Researcher: The site on this target, an SMa0974 family conjugal transfer regulator from Mesorhizobium, mixes greasy side chains with tyrosines and polar groups. How can a helical minibinder cover the former without burying the latter unpaired?

The target is: MSKYAAEALVTTPDAGRVRERVCARSREYCNHIAVIGTDTLLQIAEGSATLRPTDEGLRFRVEAMSLVTFYAIRTLVQGSLSATDVAFGESVEWRPVEGGSEDDLTSGGEAKFRGDLNL

The starting binder is: MEEEEEEEDDEEIKFLIILLKLLKIALFYLLKSSNSEFKEEMLDEIRQAMRAVKRKIARRSKK

Predicted complex (target, then binder):
């Protein structure tokens, strides 16, 4: 039930190692860390980051109730990735959850609503 | 009674301190980032949030 959510995929053959590095660097900012199946959930303030290893790499999902917390968690994740390997941080592209929902387009909202310029 | 009040205040303060740490590190990484289109707006928002959190911590610490 978050207001803001985005996903990113970091391509790497070593998703498990990258996950452990991000978790270690993020631990002091987490209220709680849980493992749910293949996912590692980092509870950070009133939001969260979920890390899922996949065949292609490490998938991130960031959710928060406020815009500031949402961007702060995204920035923490991206910074932690850069601290592991600069190329990972530079390759992060955050995409909206469920991107391209038709419901977003039904209001005649111009897709060029100035916010679509970012990745 | 006072112990109970202090325990609730401690947990709220702990939560706020972690939030402040998050905002600080996010600010630090954002300042190092070369992505400027988004940067200035987010810097303002993060700094405003940090001030609000610091104020909440101070109020909770002063009964």
């Amino acid at each position: 039930m978050s207001k803001y959510a985005a996903e990113a995929l970091v391509t790497t053959p070593d998703a498990g190692r990258v996950r452990e590095r991000v978790c270690a660097r993020s631990r002091e900012y987490c209220n709680h860390i849980a493992v749910i199946g293949t996912d590692t959930l980092l509870q950070i303030a009133e939001g969260s980051a979920t890390l899922r290893p996949t065949d292609e790499g490490l998938r991130f999902r960031v959710e928060a109730m406020s815009l500031v917390t949402f961007y702060a968690i995204r920035t923490l994740v991206q910074g932690s990735l850069s601290a592991t390997d600069v190329a990972f941080g530079e390759s992060v592209e955050w995409r909206p959850v469920e991107g391209g929902s038709e419901d977003d387009l039904t209001s005649g909202g111009e897709a060029k609503f100035r916010g679509d310029l970012n990745l | 009674m006072e112990e109970e009040e202090e325990e609730e205040d401690d947990e709220e303060i702990k939560f706020l301190i972690i939030l402040l740490k998050l905002l600080k590190i996010a600010l630090f990484y954002l300042l190092k980032s070369s992505n400027s289109e988004f940067k200035e707006e987010m810097l303002d928002e993060i700094r405003q949030a940090m001030r609000a959190v610091k104020r909440k911590i101070a109020r909770r610490s002063k009964k």

Modeller: The structures are computed, not measured, as is every verdict on whether binding rises, falls or holds.

Researcher: Suppose the binder takes Ile18 to Ser, Lys21 to Met and Tyr29 to Thr. The first two touch target Tyr29; the binder's own Tyr29 meets target Thr75, Leu76 and Gly79. What happens?

Modeller: Predicted binding weakens, with no reliable pose. Two side chains shrink, possibly costing packing, but their effects are inseparable.

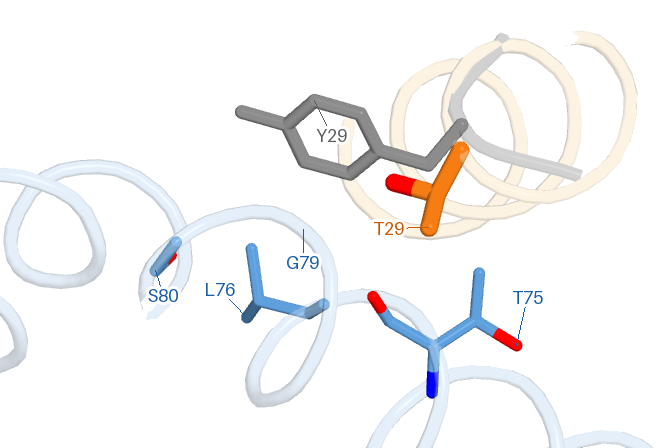
Binder Tyr29 to Thr, overlaid on the earlier pose near target Thr75, Leu76 and Gly79, with old side chain gray, new orange and target blue. The close-ups each come from a single predicted structure, whose polar contacts are dashed; the text counts only contacts that most of the models share.

Researcher: Do Phe15 to Tyr, Tyr29 to Val and Asn35 to Glu favour binding? Phe15 contacts target Asn31, Ala45 and Glu46; loop residue Asn35 has no steady partner.

Modeller: Together they disfavour predicted binding, leaving the pose uncertain. Both trials remove binder Tyr29, hinting that its ring matters.

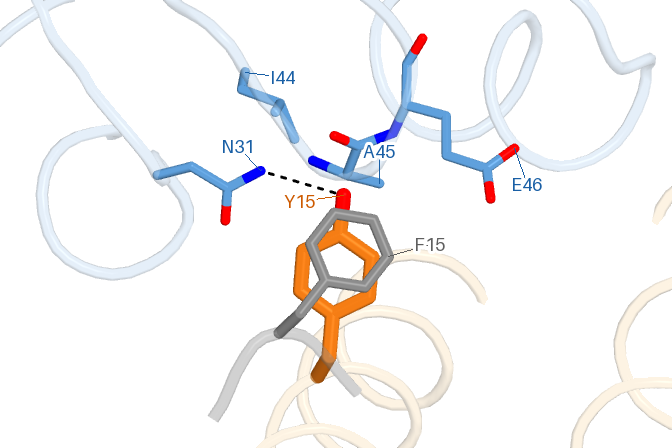
Phe15 to Tyr beside target Asn31, Ala45 and Glu46.

Researcher: Does Phe38 to Gly, in the second helix against target Tyr71, impair binding?

Modeller: Yes, predicted binding drops and no clear pose emerges. Glycine removes the ring and may loosen the helix.

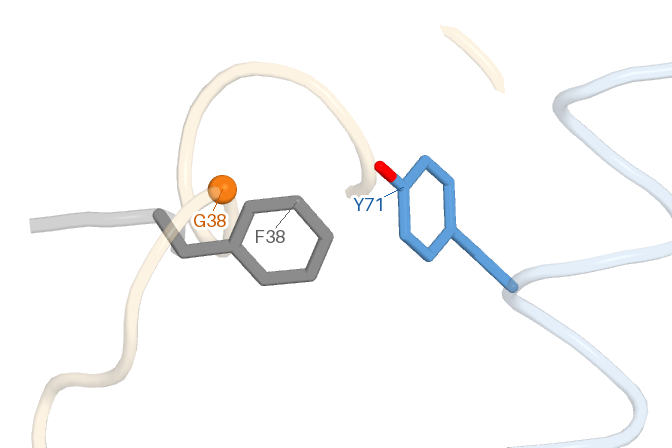
Phe38 to Gly, overlaid on the earlier pose near target Tyr71.

Researcher: Does binding survive Ser34 to Pro, at a loop position without steady target contact?

Modeller: Yes, and it is predicted to improve, making this the running best. Proline finds no partner and some first-helix packing disappears, so contacts don't explain it. Perhaps the loop stiffens.

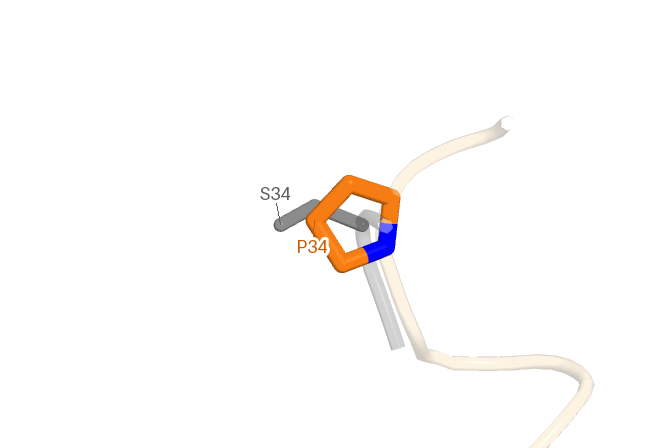
Ser34 to Pro, with the old binder overlaid on the new pose.

Researcher: Would Leu30 to Tyr, in the first helix against target Tyr71, be preferred?

Modeller: No, the running best is predicted to bind far better. The variant has no dependable pose; the ring may not fit this arrangement.

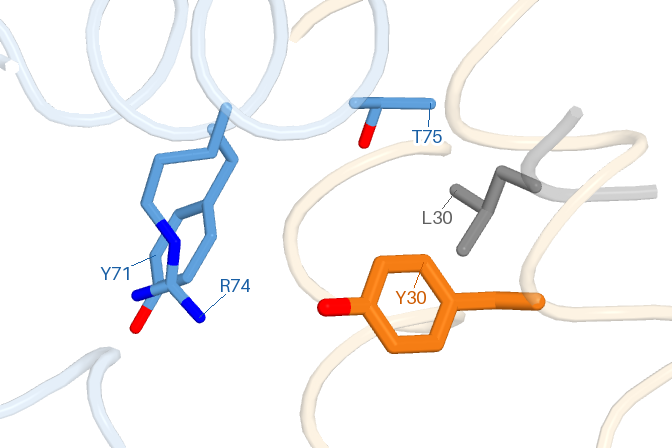
Leu30 to Tyr beside target Tyr71, Arg74 and Thr75.

Researcher: Suppose we introduce Leu23 to Phe, Ala26 to Ile and Glu45 to Ala. Leu23 grazes target Val68, Glu45 rests on it, and Ala26 meets target Ala72.

Modeller: Binding would probably weaken sharply, and the pose becomes unclear. Added bulk might force the helices off the target.

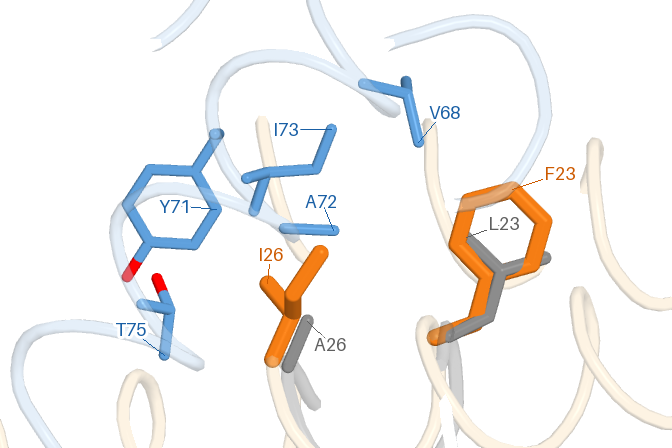
Ala26 to Ile and Leu23 to Phe, overlaid on the earlier pose near target Val68 and Ala72.

Researcher: Does Leu30 to Met, facing target Tyr71, favour binding?

Modeller: It strongly disfavours predicted binding, with no settled pose. Methionine is also greasy, so shape may matter here.

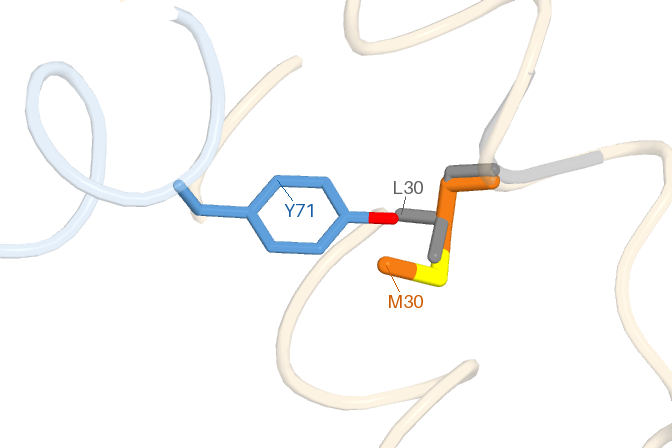
Leu30 to Met, overlaid on the earlier pose near target Tyr71.

Researcher: Do Ile18 to Asn, Leu30 to Val and Arg60 to Lys impair binding? Ile18 touches target Tyr29, Leu30 target Tyr71, and Arg60 nothing steadily.

Modeller: Yes, severely in the prediction, which yields no trustworthy pose. Losing Leu30 is a suspect, given the single replacements there.

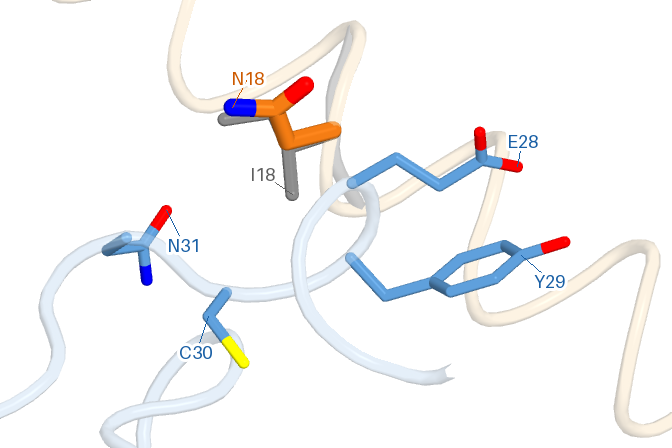
Ile18 to Asn, overlaid on the earlier pose near target Tyr29 and Asn31.

Researcher: Does binding survive Ile46 to Phe, in the second helix against target Tyr71?

Modeller: Yes, and predicted binding improves, so we carry it forward. The pose shifts, and the ring covers target Val68, Tyr71 and Ala72, plausibly filling that hydrophobic patch better.

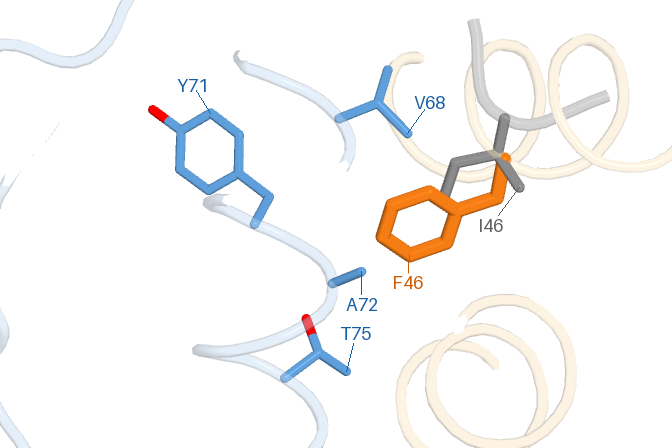
Ile46 to Phe beside target Val68, Tyr71 and Ala72.

Researcher: Would Leu22 to Tyr, Ile25 to Val and Glu45 to Leu be preferred? Leu22 nestles among target Ile44, Ala72, Ile73 and Leu76. Ile25 touches target Tyr29 and Leu76; Glu45 brushes target Val68 and Gly115.

Modeller: No, predicted binding is far poorer, without a credible pose. Tyrosine may overfill Leu22's pocket, though no trial isolates that.

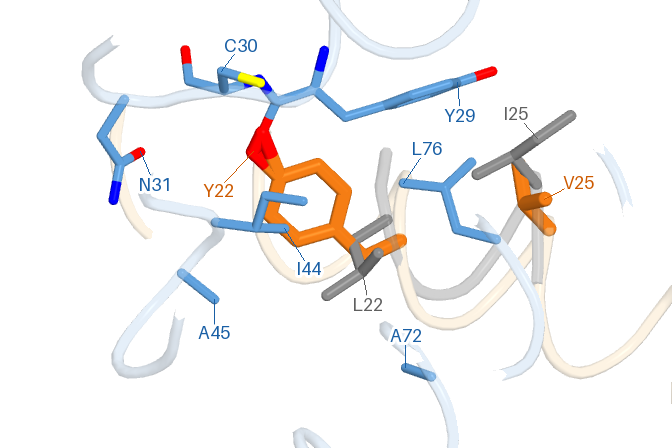
Leu22 to Tyr and Ile25 to Val near target Tyr29, Ile44, Ala72 and Leu76.

Researcher: Suppose instead Leu22 to Lys, Ala26 to His and Glu45 to Gln, with Ala26 lying against target Ala72 and Thr75.

Modeller: Binding would likely fall steeply, and the pose is unresolved. Burying charge in that greasy pocket, or crowding position 26, could be responsible.

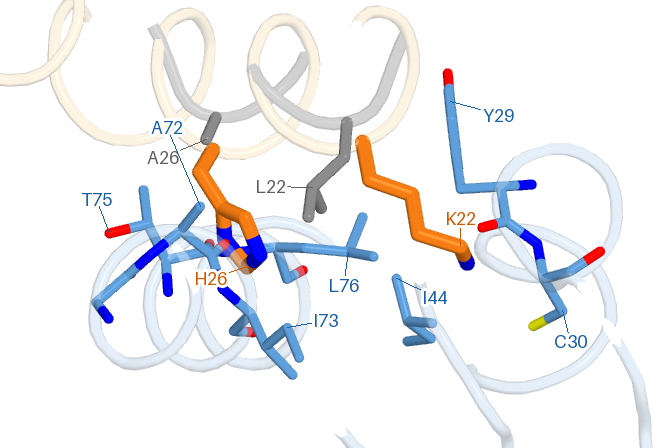
Leu22 to Lys and Ala26 to His, overlaid on the earlier pose near target Ile44, Ala72 and Leu76.

Researcher: In this running best, does Phe38 to Gly, still facing target Tyr71, favour or disfavour binding?

Modeller: Neither, by prediction, so Phe38 stays. Glycine grazes target Leu117, and binder Met42 gains packing there, perhaps compensating.

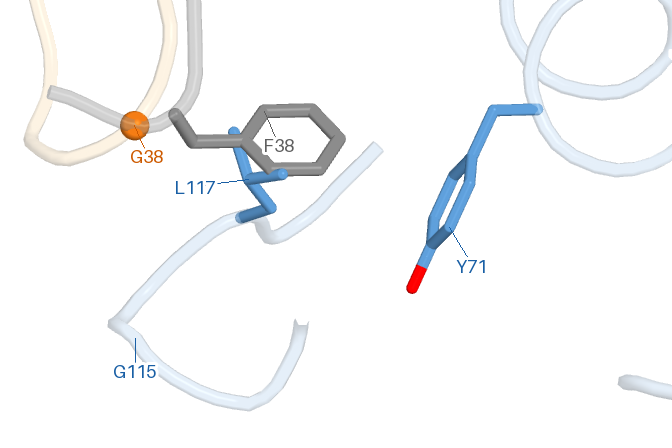
Phe38 to Gly near target Tyr71, Gly115 and Leu117.

Researcher: Do Ile25 to Leu, Leu30 to Tyr and Ser33 to Lys impair binding? Ile25 contacts target Tyr29 and Leu76, Leu30 now just brushes target Thr75, and loop residue Ser33 lacks steady contact.

Modeller: No, predicted binding improves, and all three are kept. Leu25 retains both partners, Tyr30 skims target Tyr71 and Thr75, and Lys33 reaches target Leu119. Binder Lys21 gains a salt bridge to target Glu28. No replacement earns sole credit, but the earlier pose shift may have made room for Tyr30.

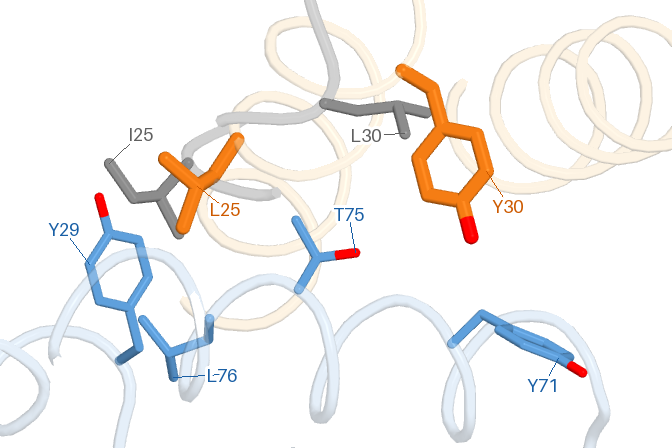
Ile25 to Leu and Leu30 to Tyr near target Tyr29, Tyr71, Thr75 and Leu76.

Researcher: Does binding survive Lys21 to Pro, Leu25 to Asp and Glu37 to Tyr? Besides its bridge, Lys21 hydrogen-bonds to target Glu28's backbone and, like Leu25, touches target Tyr29. Glu37 has no steady partner.

Modeller: No, predicted binding weakens greatly. The pose moves and both links to Glu28 vanish. Asp25 hydrogen-bonds to target Tyr29 but abandons target Leu76. Proline probably distorts the helix, while aspartate suits greasy surroundings poorly.

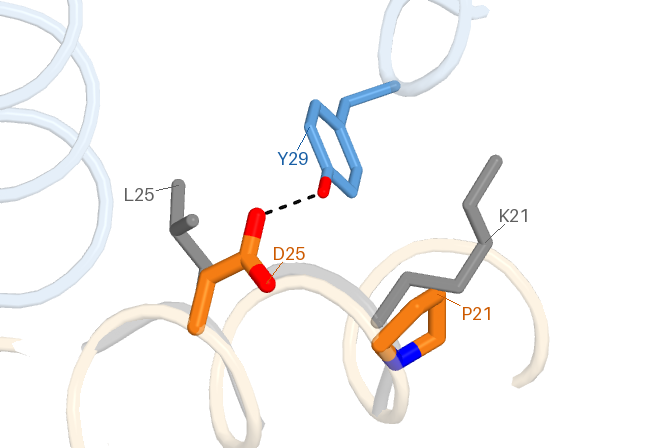
Lys21 to Pro and Leu25 to Asp near target Tyr29, with the old binder overlaid on the new pose.

Researcher: Would Ile18 to Asn alone, against target Tyr29, be preferred?

Modeller: No, neither is predicted to bind better, so Ile18 stays. Asparagine hydrogen-bonds to target Asn31, perhaps offsetting the lost packing and the loss of binder Lys21's salt bridge.

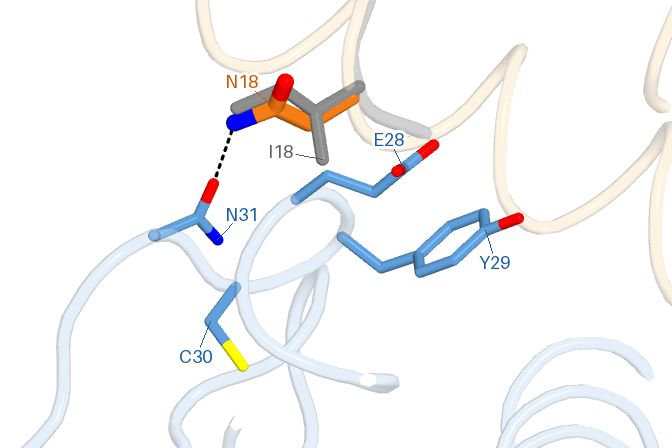
Ile18 to Asn near target Tyr29 and Asn31.

Researcher: Suppose we make Lys62 to Ala, at the binder's tail, which has no steady target contact.

Modeller: Probably little change in binding, as alanine finds no partner either. Lys62 stays.

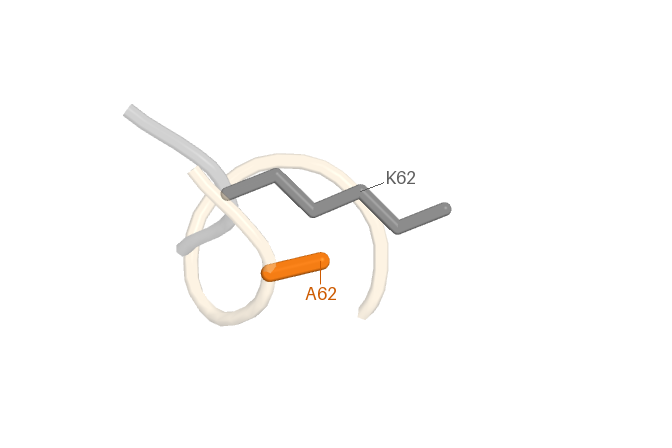
The binder's Lys62 to Ala replacement.

Researcher: Does Ile18 to Tyr, again facing target Tyr29, favour binding?

Modeller: It disfavours predicted binding. The ring settles on target Glu28 and Cys30 instead, apparently replacing neither isoleucine's packing nor asparagine's hydrogen bond.

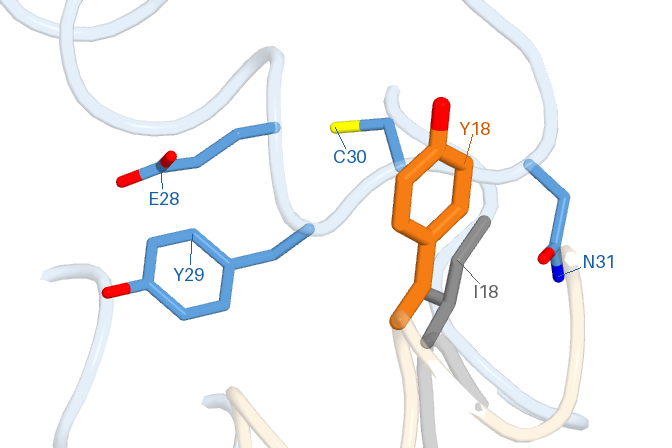
Ile18 to Tyr near target Glu28, Tyr29 and Cys30.

Researcher: Does Phe38 to Gly impair binding now that Phe38 touches target Tyr71 and Phe113?

Modeller: Yes, predicted binding falls sharply. Glycine holds no steady contact. The ring's value seems to depend on its surroundings, here an aromatic cluster.

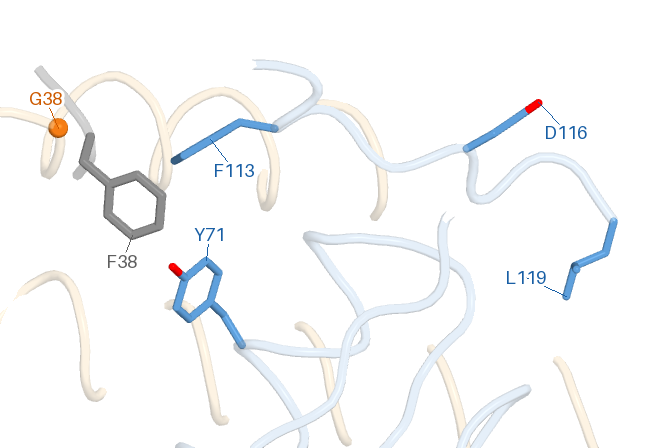
Phe38 to Gly near target Tyr71 and Phe113.

Researcher: Which design is best overall?

Modeller: The one combining Ser34 to Pro, Ile46 to Phe, Ile25 to Leu, Leu30 to Tyr and Ser33 to Lys. It is predicted to bind far better than the start, with a confidently modelled interface.

Its sequence is: MEEEEEEEDDEEIKFLIILLKLLKLALFYYLKKPNSEFKEEMLDEFRQAMRAVKRKIARRSKK

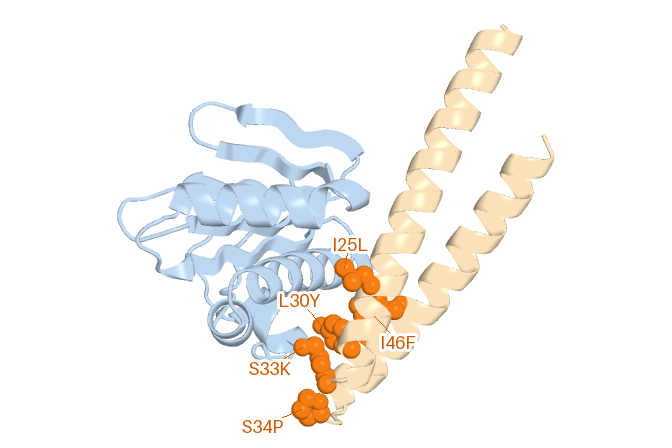
The final complex, target pale blue and binder pale orange, with changed side chains as orange spheres.

Researcher: What does this target want from a binder?

Modeller: The predictions favour a hydrophobic core: binder Leu22 and Leu25 around target Tyr29 and Leu76, small Ala26 against target Ala72, Phe46 over target Val68 and Ala72, and Phe38 against target Tyr71 and Phe113. Binder Phe15 and Tyr29 add flanking rings, Lys21 pairs with target Glu28, and proline suits the loop at 34. Binder position 18 accepts isoleucine or asparagine, while position 30 depends on context.

They argue against tyrosine at 18 and glycine at 38. Less certainly, since these replacements came in groups, they discourage charge at 22 or 25, extra bulk at 22 or 26, shrinking 29, and proline within the first helix.